User: The target is a DUF6636 domain-containing protein from Rhodococcus, possibly just one domain of it: PVDPARYAAVNDEVGWKSPSGNVYCKLGSTAFSSGCQATDAPVPDGADCDKPPFSADEMSKGFFLDPGKVTPMCFNQGAFGVENAQSLDYNTSISHLGYTCYSRLEAMVCDAGSGHGFVLSMQQATSN

The starting binder is a nanobody, numbered sequentially along its chain: QVQLVESGGGVVQAGGSLRLSCAASGSTSNIFVMAWYRQAPGNVRRLVAAILVQNGSTNYEDSVRGRFTISRDNAENTVSLQMNSLKPEDTAIYYCNVRQLLRGGGETKDSWGQGTQVTVSS

Backbone model:
């Protein structure tokens, strides 16, 4: 596990990107401040991605994490794209505010506790 | 600068209802989340409910789920909290919160109202 302080952003938030740059993530203490979004990923089940003026291809895909809840999303804005974000190296993890995210070669995998989490990559966007 | 004005607080008997409202004005571009928090004496400020502007997704503290409803007026940057079946435990100062995304995305700014007292008498 990495030291979350190395990834500090604003306030109590930490943020990072995947080594490929496809996935951006942030963890924070307020509602809708934690999660990941990917430029290239399948549309997650349950996400509403037909929102004019944006098409699904124009939006990033991902998930919010909140305590005990994962919300599938198509994002019309960069919610987690911290400027100059450091990469979270493959085969490392970060834990902050009760969440844990694992940077794996095949995906970013995040856990909100209580069996809730998601898997996000170019090939997979699933949650439980 | 965003100015947040709360209204609708007051004293009500247990089992009663109140509706809080919060209007955002000033530099209101890129509002991303609107929320209500509350703080009882001697406690930290805690989330009550939040609503995501993009798609209306909501998040509720467990103790208020089913009793409180957060809603947003699409046109007016106004967020409301309908509070039903009020209990003495709901007594607190309720604060409106707005989170804006800043230029470039990813970075945010939180704005807070001054708070409105809700007192539920038994």
């Amino acid at each position: 596990p990495v030291d979350p302080a190395r990834y500090a952003a604003v306030n109590d938030e930490v943020g990072w990107k995947s080594p490929s740059g496809n996935v951006y993530c942030k963890l924070g203490s307020t509602a809708f401040s934690s999660g990941c979004q990917a430029t290239d990923a399948p549309v997650p089940d349950g996400a509403d991605c037909d929102k004019p003026p944006f098409s699904a291809d124009e939006m990033s895909k991902g998930f919010f994490l909140d305590p005990g809840k994962v919300t599938p999303m198509c994002f019309n804005q960069g919610a987690f794209g911290v400027e100059n974000a450091q990469s979270l190296d493959y085969n490392t993890s970060i834990s902050h505010l009760g969440y844990t995210c694992y940077s794996r070669l095949e995906a970013m995998v995040c856990d909100a506790g209580s069996g809730h989490g998601f898997v996000l990559s170019m090939q997979q966007a699933t949650s439980n | 600068q965003v100015q947040l004005v709360e209204s609708g607080g007051g004293v009500v008997q247990a089992g009663g209802s109140l509706r809080l409202s919060c209007a955002a004005s000033g530099s209101t571009s890129n509002i991303f989340v609107m929320a209500w928090y509350r703080q009882a004496p001697g406690n930290v400020r805690r989330l009550v409910a939040a609503i995501l502007v993009q798609n209306g997704s909501t998040n509720y503290e467990d103790s208020v789920r089913g009793r409180f409803t957060i809603s947003r007026d699409n046109a007016e940057n106004t967020v409301s909290l309908q509070m039903n079946s009020l209990k003495p435990e709901d007594t607190a100062i309720y604060y409106c919160n707005v989170r804006q995304l800043l230029r470039g995305g990813g970075e945010t700014k939180d704005s807070w109202g001054q708070g409105t007292q809700v007192t539920v008498s038994s």

How does it sit?

Model: All structures and binding effects here are computational predictions, with no experimental measurements behind them. The binder's V33, A50, L52, S57 and N59 gather around the target's F32, and L52 also reaches target F64 and M73. In CDR2, Q54 hydrogen-bonds to the backbone of target C74. In CDR3, R99 forms a salt bridge with target E13, and G106 makes backbone hydrogen bonds with target K26 and G78. This design is the template until a variant improves on it.

User: CDR2's N55 only grazes target M73. What does N55S do?

Model: Predicted affinity decreases. Serine brushes target K51 and M73, while binder R99 trades its salt bridge with target E13 for a hydrogen bond to the target's A31 backbone. That distant loss may matter, since the local contacts explain little.

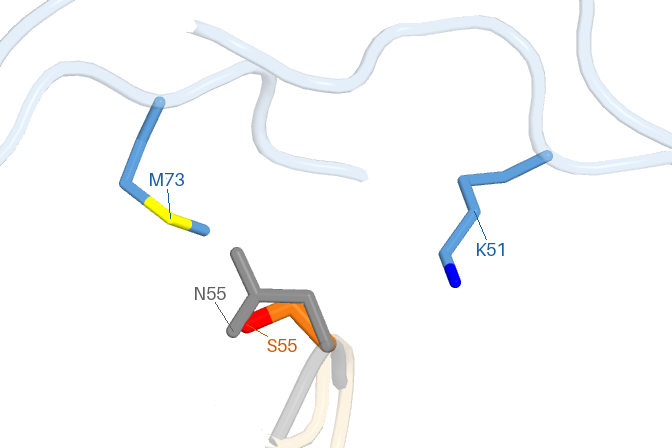
N55S beside target K51 and M73, with the old side chain gray, the new one orange and target residues blue. In every panel, a dashed line is a polar contact in that particular model; the text counts only contacts that most of the models share.

User: What about A50V/G105R? A50 rests on target F32, and CDR3's G105 skims target G78 and G81.

Model: The pair is computed to be unfavorable. Valine still meets target F32, and arginine adds only a faint contact with target E83. Binder L47, T58 and N59 each lose a contact, perhaps because valine crowds that area, though either change could be responsible.

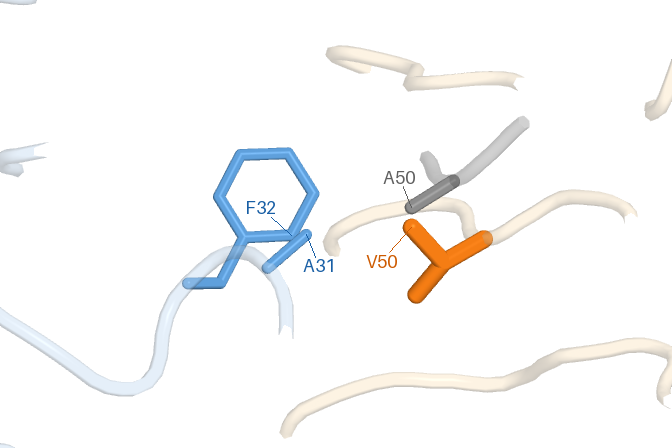
A50V with target A31 and F32.

User: And L52Y, where leucine lies against target F32, F64 and M73?

Model: It lowers predicted affinity. Tyrosine touches the same three residues, but the binder's own F32 comes away from target F64 and A79. The larger ring probably displaces its neighbor from this hydrophobic patch.

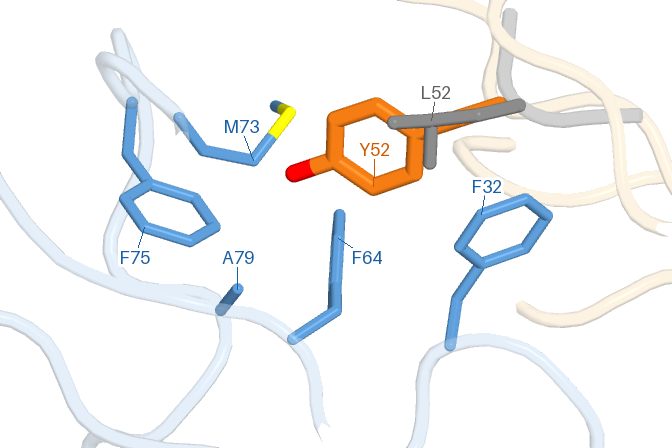
L52Y among target F32, F64 and M73.

User: Q54 bonds to the target's C74 backbone and leans on target N76. How does Q54E fare?

Model: Predicted affinity decreases sharply. Glutamate forms a salt bridge with target K51 but gives up both original contacts. Glutamine's amide can donate a hydrogen bond to a backbone carbonyl and glutamate's carboxylate cannot, which likely explains the cost.

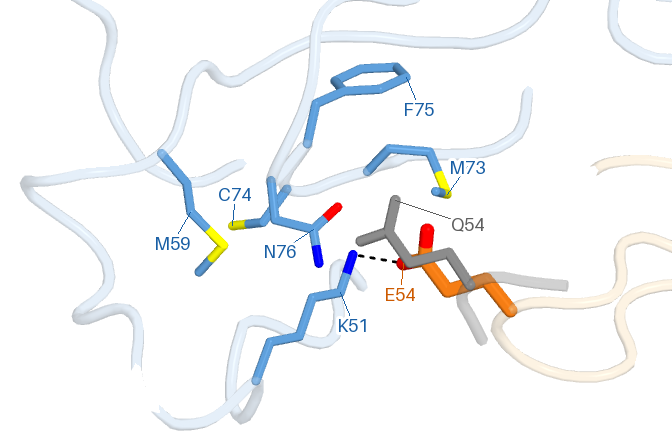
Q54E near target K51, C74 and N76.

User: Consider N55R/T58S/G106A. N55 is close to target M73, T58's backbone bonds to target K69, and G106's to target K26 and G78.

Model: This is computed to be strongly unfavorable. No reliable binding pose emerges, so there are no new contacts to interpret and no single change to blame.

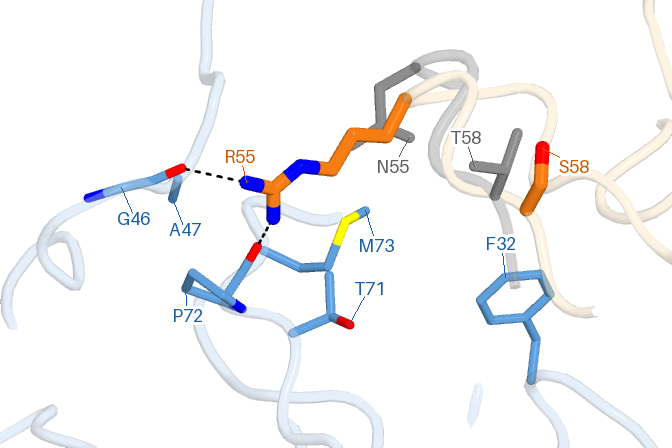
N55R and T58S with target F32, T71 and M73.

User: What of N55I/S57K, given N55's light touch on target M73 and S57's contact with target F32?

Model: Predicted affinity drops steeply, and the binder's placement becomes uncertain. A long, charged lysine may fit poorly beside target F32, but its effect cannot be separated from isoleucine's.

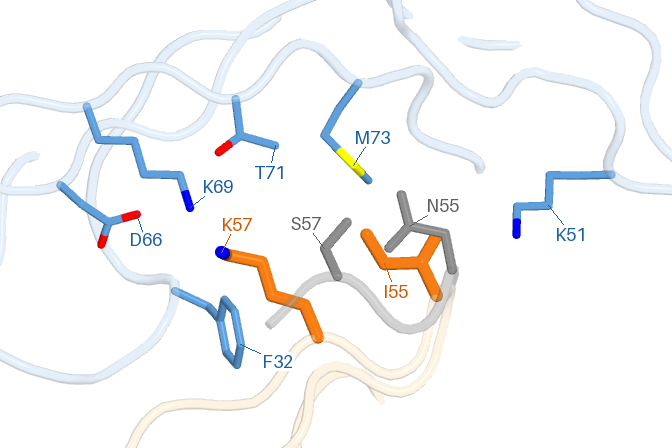
S57K and N55I near target F32, K69 and M73.

User: How does L52M behave at leucine's spot against target F32, F64 and M73?

Model: The change is computed to be highly unfavorable, leaving no trustworthy pose. Methionine is also hydrophobic, so leucine's compact, branched shape may be what this patch needs.

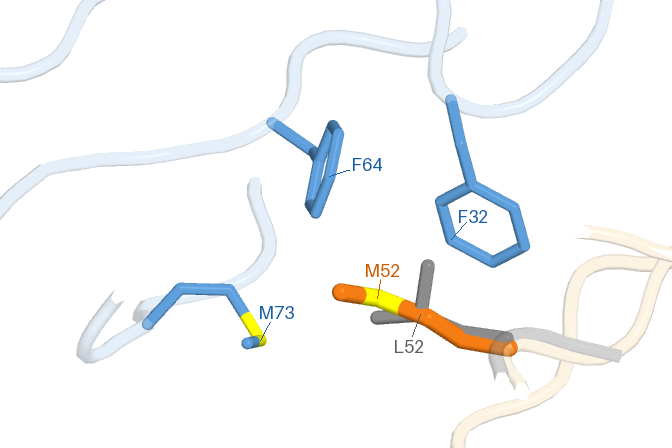
L52M with target F32, F64 and M73.

User: A50 and L52 both contact target F32. What happens with A50W/L52V?

Model: There is a large decrease in predicted affinity, and no clear docking arrangement. Tryptophan could overfill alanine's space, while valine could fall short of target F64 and M73.

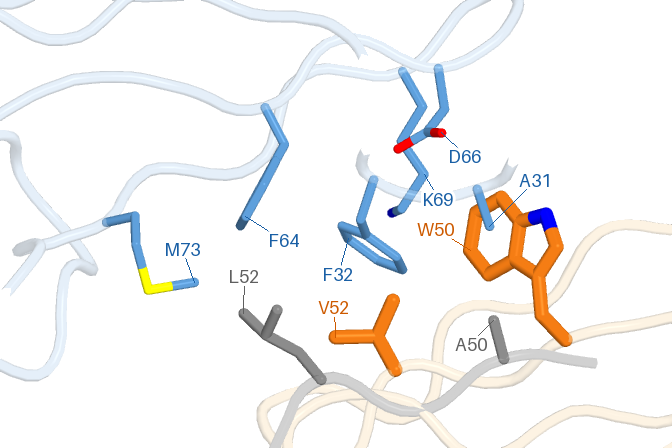
A50W and L52V around target F32, F64 and M73.

User: In CDR1, binder F32 sits on target F64 and A79, while CDR2's I51 hardly meets target F32. What about F32Y/I51Y?

Model: Predicted affinity increases, and this variant becomes the template. Y32 only lightly touches target F32, Q77 and A79, and Y51 stays marginal. Binder N59 even loses a hydrogen bond to target D66, so the contacts do not account for the gain.

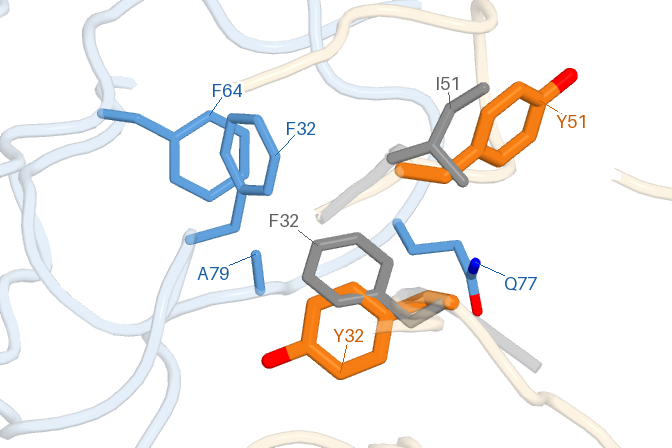
F32Y and I51Y with target F32, F64, Q77 and A79.

User: How about N55D/G104D/E107Y? N55 grazes target M73. In CDR3, G104 has no stable partner and E107 brushes target G81.

Model: The combination is computed to be favorable and is carried forward. Y107 settles against target V10, while neither aspartate makes a firm contact. Binder R103 gains a salt bridge with target E83, G106 pairs with that residue's backbone, and L101 reaches target A79. Better seating of CDR3 may be the reason, though no change is isolated.

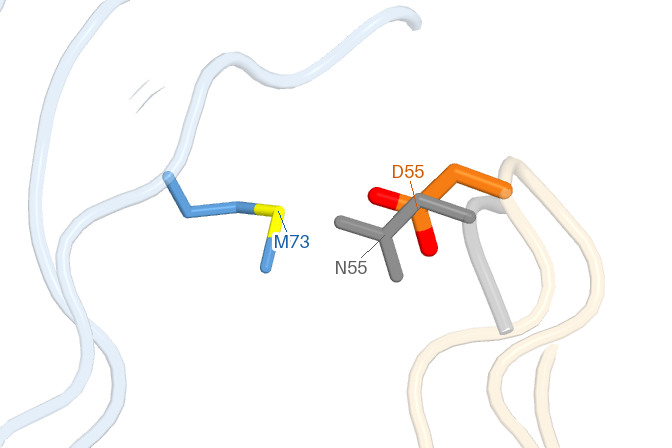
N55D beside target M73.

User: R103 now has that salt bridge, and G105 lies loosely by target K26, G78, G81 and V82. What does R103F/G105L do?

Model: It greatly reduces predicted affinity. Phenylalanine merely skims target Q77, and L105 takes over G106's backbone bond to target E83. Losing the charge pair plausibly hurts, as may the shift in backbone pairing.

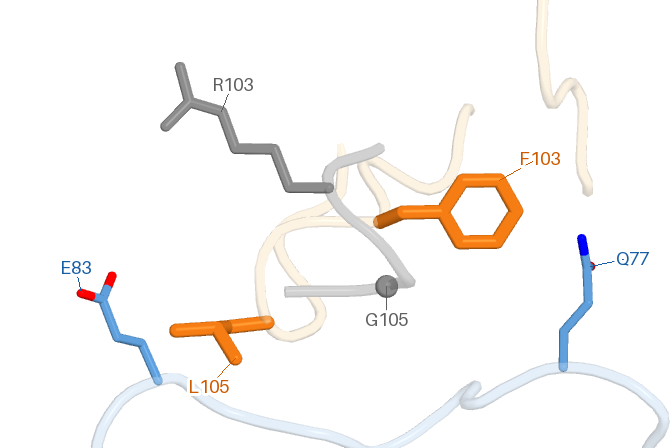
G105L and R103F near target Q77 and E83, with the old binder laid onto the new pose.

User: Take L52F/L101A/Y107V. L52 contacts target F32, F64 and M73, L101 covers target Q77 and A79, and Y107 meets target V10.

Model: Together they are computed to be very unfavorable. F52 keeps leucine's partners, but A101 scarcely reaches the target and V107 moves to target V82 and E83. Binder R103 and G106 lose their bonds to target E83, suggesting that the smaller side chains unseat CDR3. The ring at 52 may also contribute.

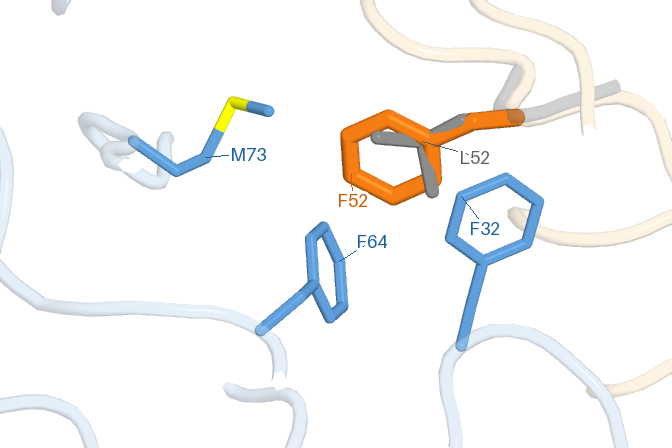
L52F among target F32, F64 and M73.

User: And S57R/R99N? S57 now just brushes target F32 and M73, while R99 pairs with target E13 and touches target S33.

Model: Predicted affinity falls a long way. R57 lies against target F32, but N99 holds no lasting contact, and framework Y37 loses target T30 and A31. Asparagine is short and neutral, so the missing salt bridge is a likely contributor.

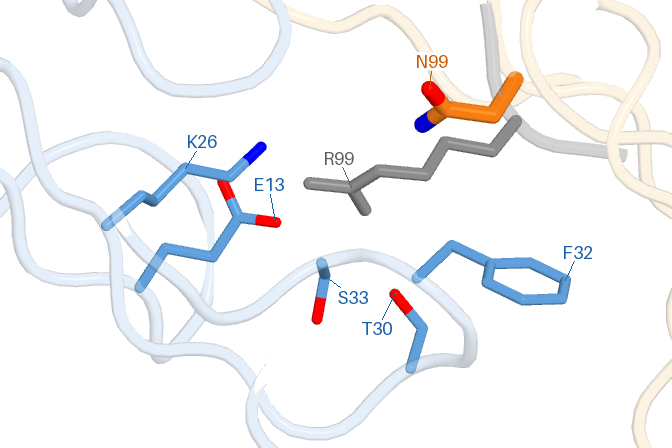
R99N with target E13, K26 and S33.

User: G106 currently pairs with the backbone of target E83. What about G106A alone?

Model: Predicted affinity increases, making this the new template. A106 pairs with the target's G81 backbone instead, and binder Y32 gains contact with target F64. Alanine may steady the loop by limiting its flexibility. The same change appeared in the unfavorable N55R/T58S/G106A, so accompanying changes or the template evidently matter.

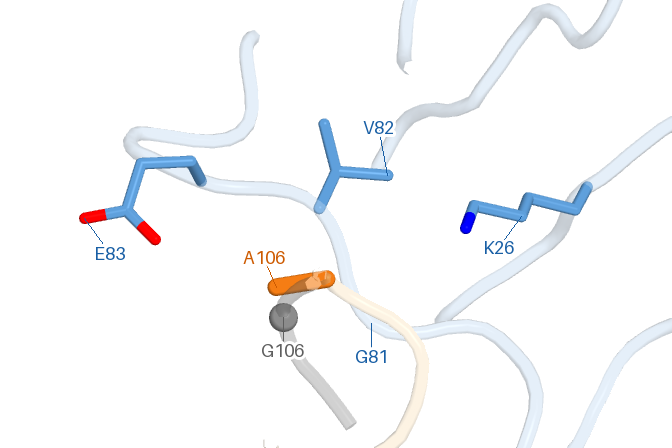
G106A beside target G81, V82 and E83.

User: D104 now hydrogen-bonds to the backbones of target G78 and G81, and G105's backbone to target K26. How does D104A/G105P fare?

Model: It is computed to be strongly unfavorable. A104 has no steady partner, P105 rests on target E83, and binder T108 loses a hydrogen bond to target N11. Removing aspartate and constraining the backbone with proline probably disrupt the loop's bonding pattern.

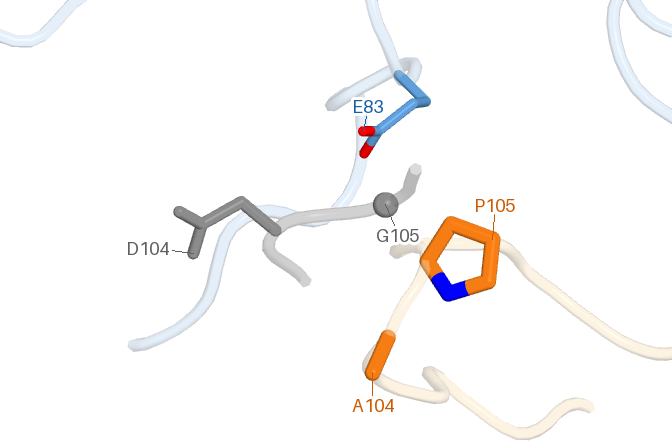
G105P and D104A near target E83, with the old binder laid onto the new pose.

User: What about L101G/T108Q? L101 lies on target A79, and CDR3's T108 hydrogen-bonds to target N11 and E13.

Model: Predicted affinity decreases greatly, and the pose shifts. G101 makes only glancing contacts, Q108 bonds to target K26, A79 and G81 instead, and binder L52 leaves target M73. The new bonds apparently cannot make up for the lost anchors.

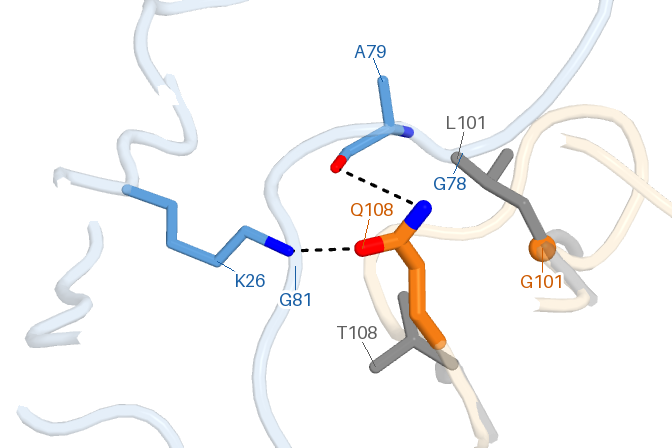
T108Q and L101G near target K26, A79 and G81, with the old binder laid onto the new pose.

User: Which design comes out best?

Model: The one carrying F32Y/I51Y/N55D/G104D/G106A/E107Y. It has a confidently modelled interface and far higher predicted affinity than the start: QVQLVESGGGVVQAGGSLRLSCAASGSTSNIYVMAWYRQAPGNVRRLVAAYLVQDGSTNYEDSVRGRFTISRDNAENTVSLQMNSLKPEDTAIYYCNVRQLLRDGAYTKDSWGQGTQVTVSS

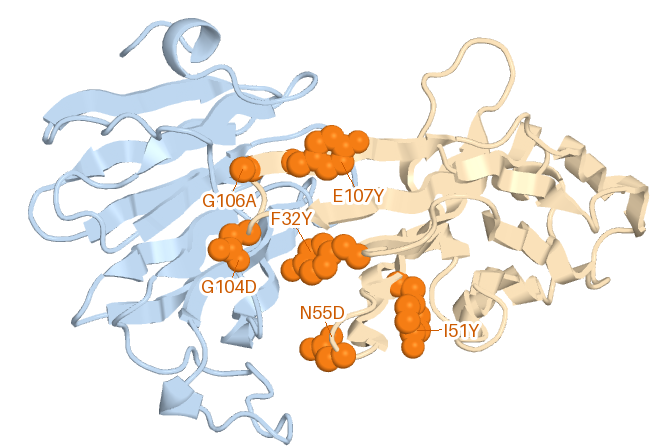
The final complex, with the target pale blue, the binder pale orange and side chains that differ from the start as orange spheres.

User: So what does this target want from a binder?

Model: The predictions favor a snug hydrophobic fit around target F32, F64 and M73, using binder Y32, V33, a small A50 and especially L52. They also favor Q54's amide for the target's C74 backbone. D55 pairs with target K51 in the final model, though its own contribution is unknown.

In CDR3, they favor arginines at 99 and 103 for target E13 and E83, leucine at 101 over target A79, and T108 beside target N11. D104, G105 and A106 provide a compact stretch that hydrogen-bonds to target K26, G78 and G81.

The clearest things to avoid are tyrosine or methionine at 52, glutamate at 54 and serine at 55. On evidence from combined changes only, the predictions also disfavor enlarging 50 or 105, placing long basic side chains at 57, shrinking 101 and removing either CDR3 salt bridge.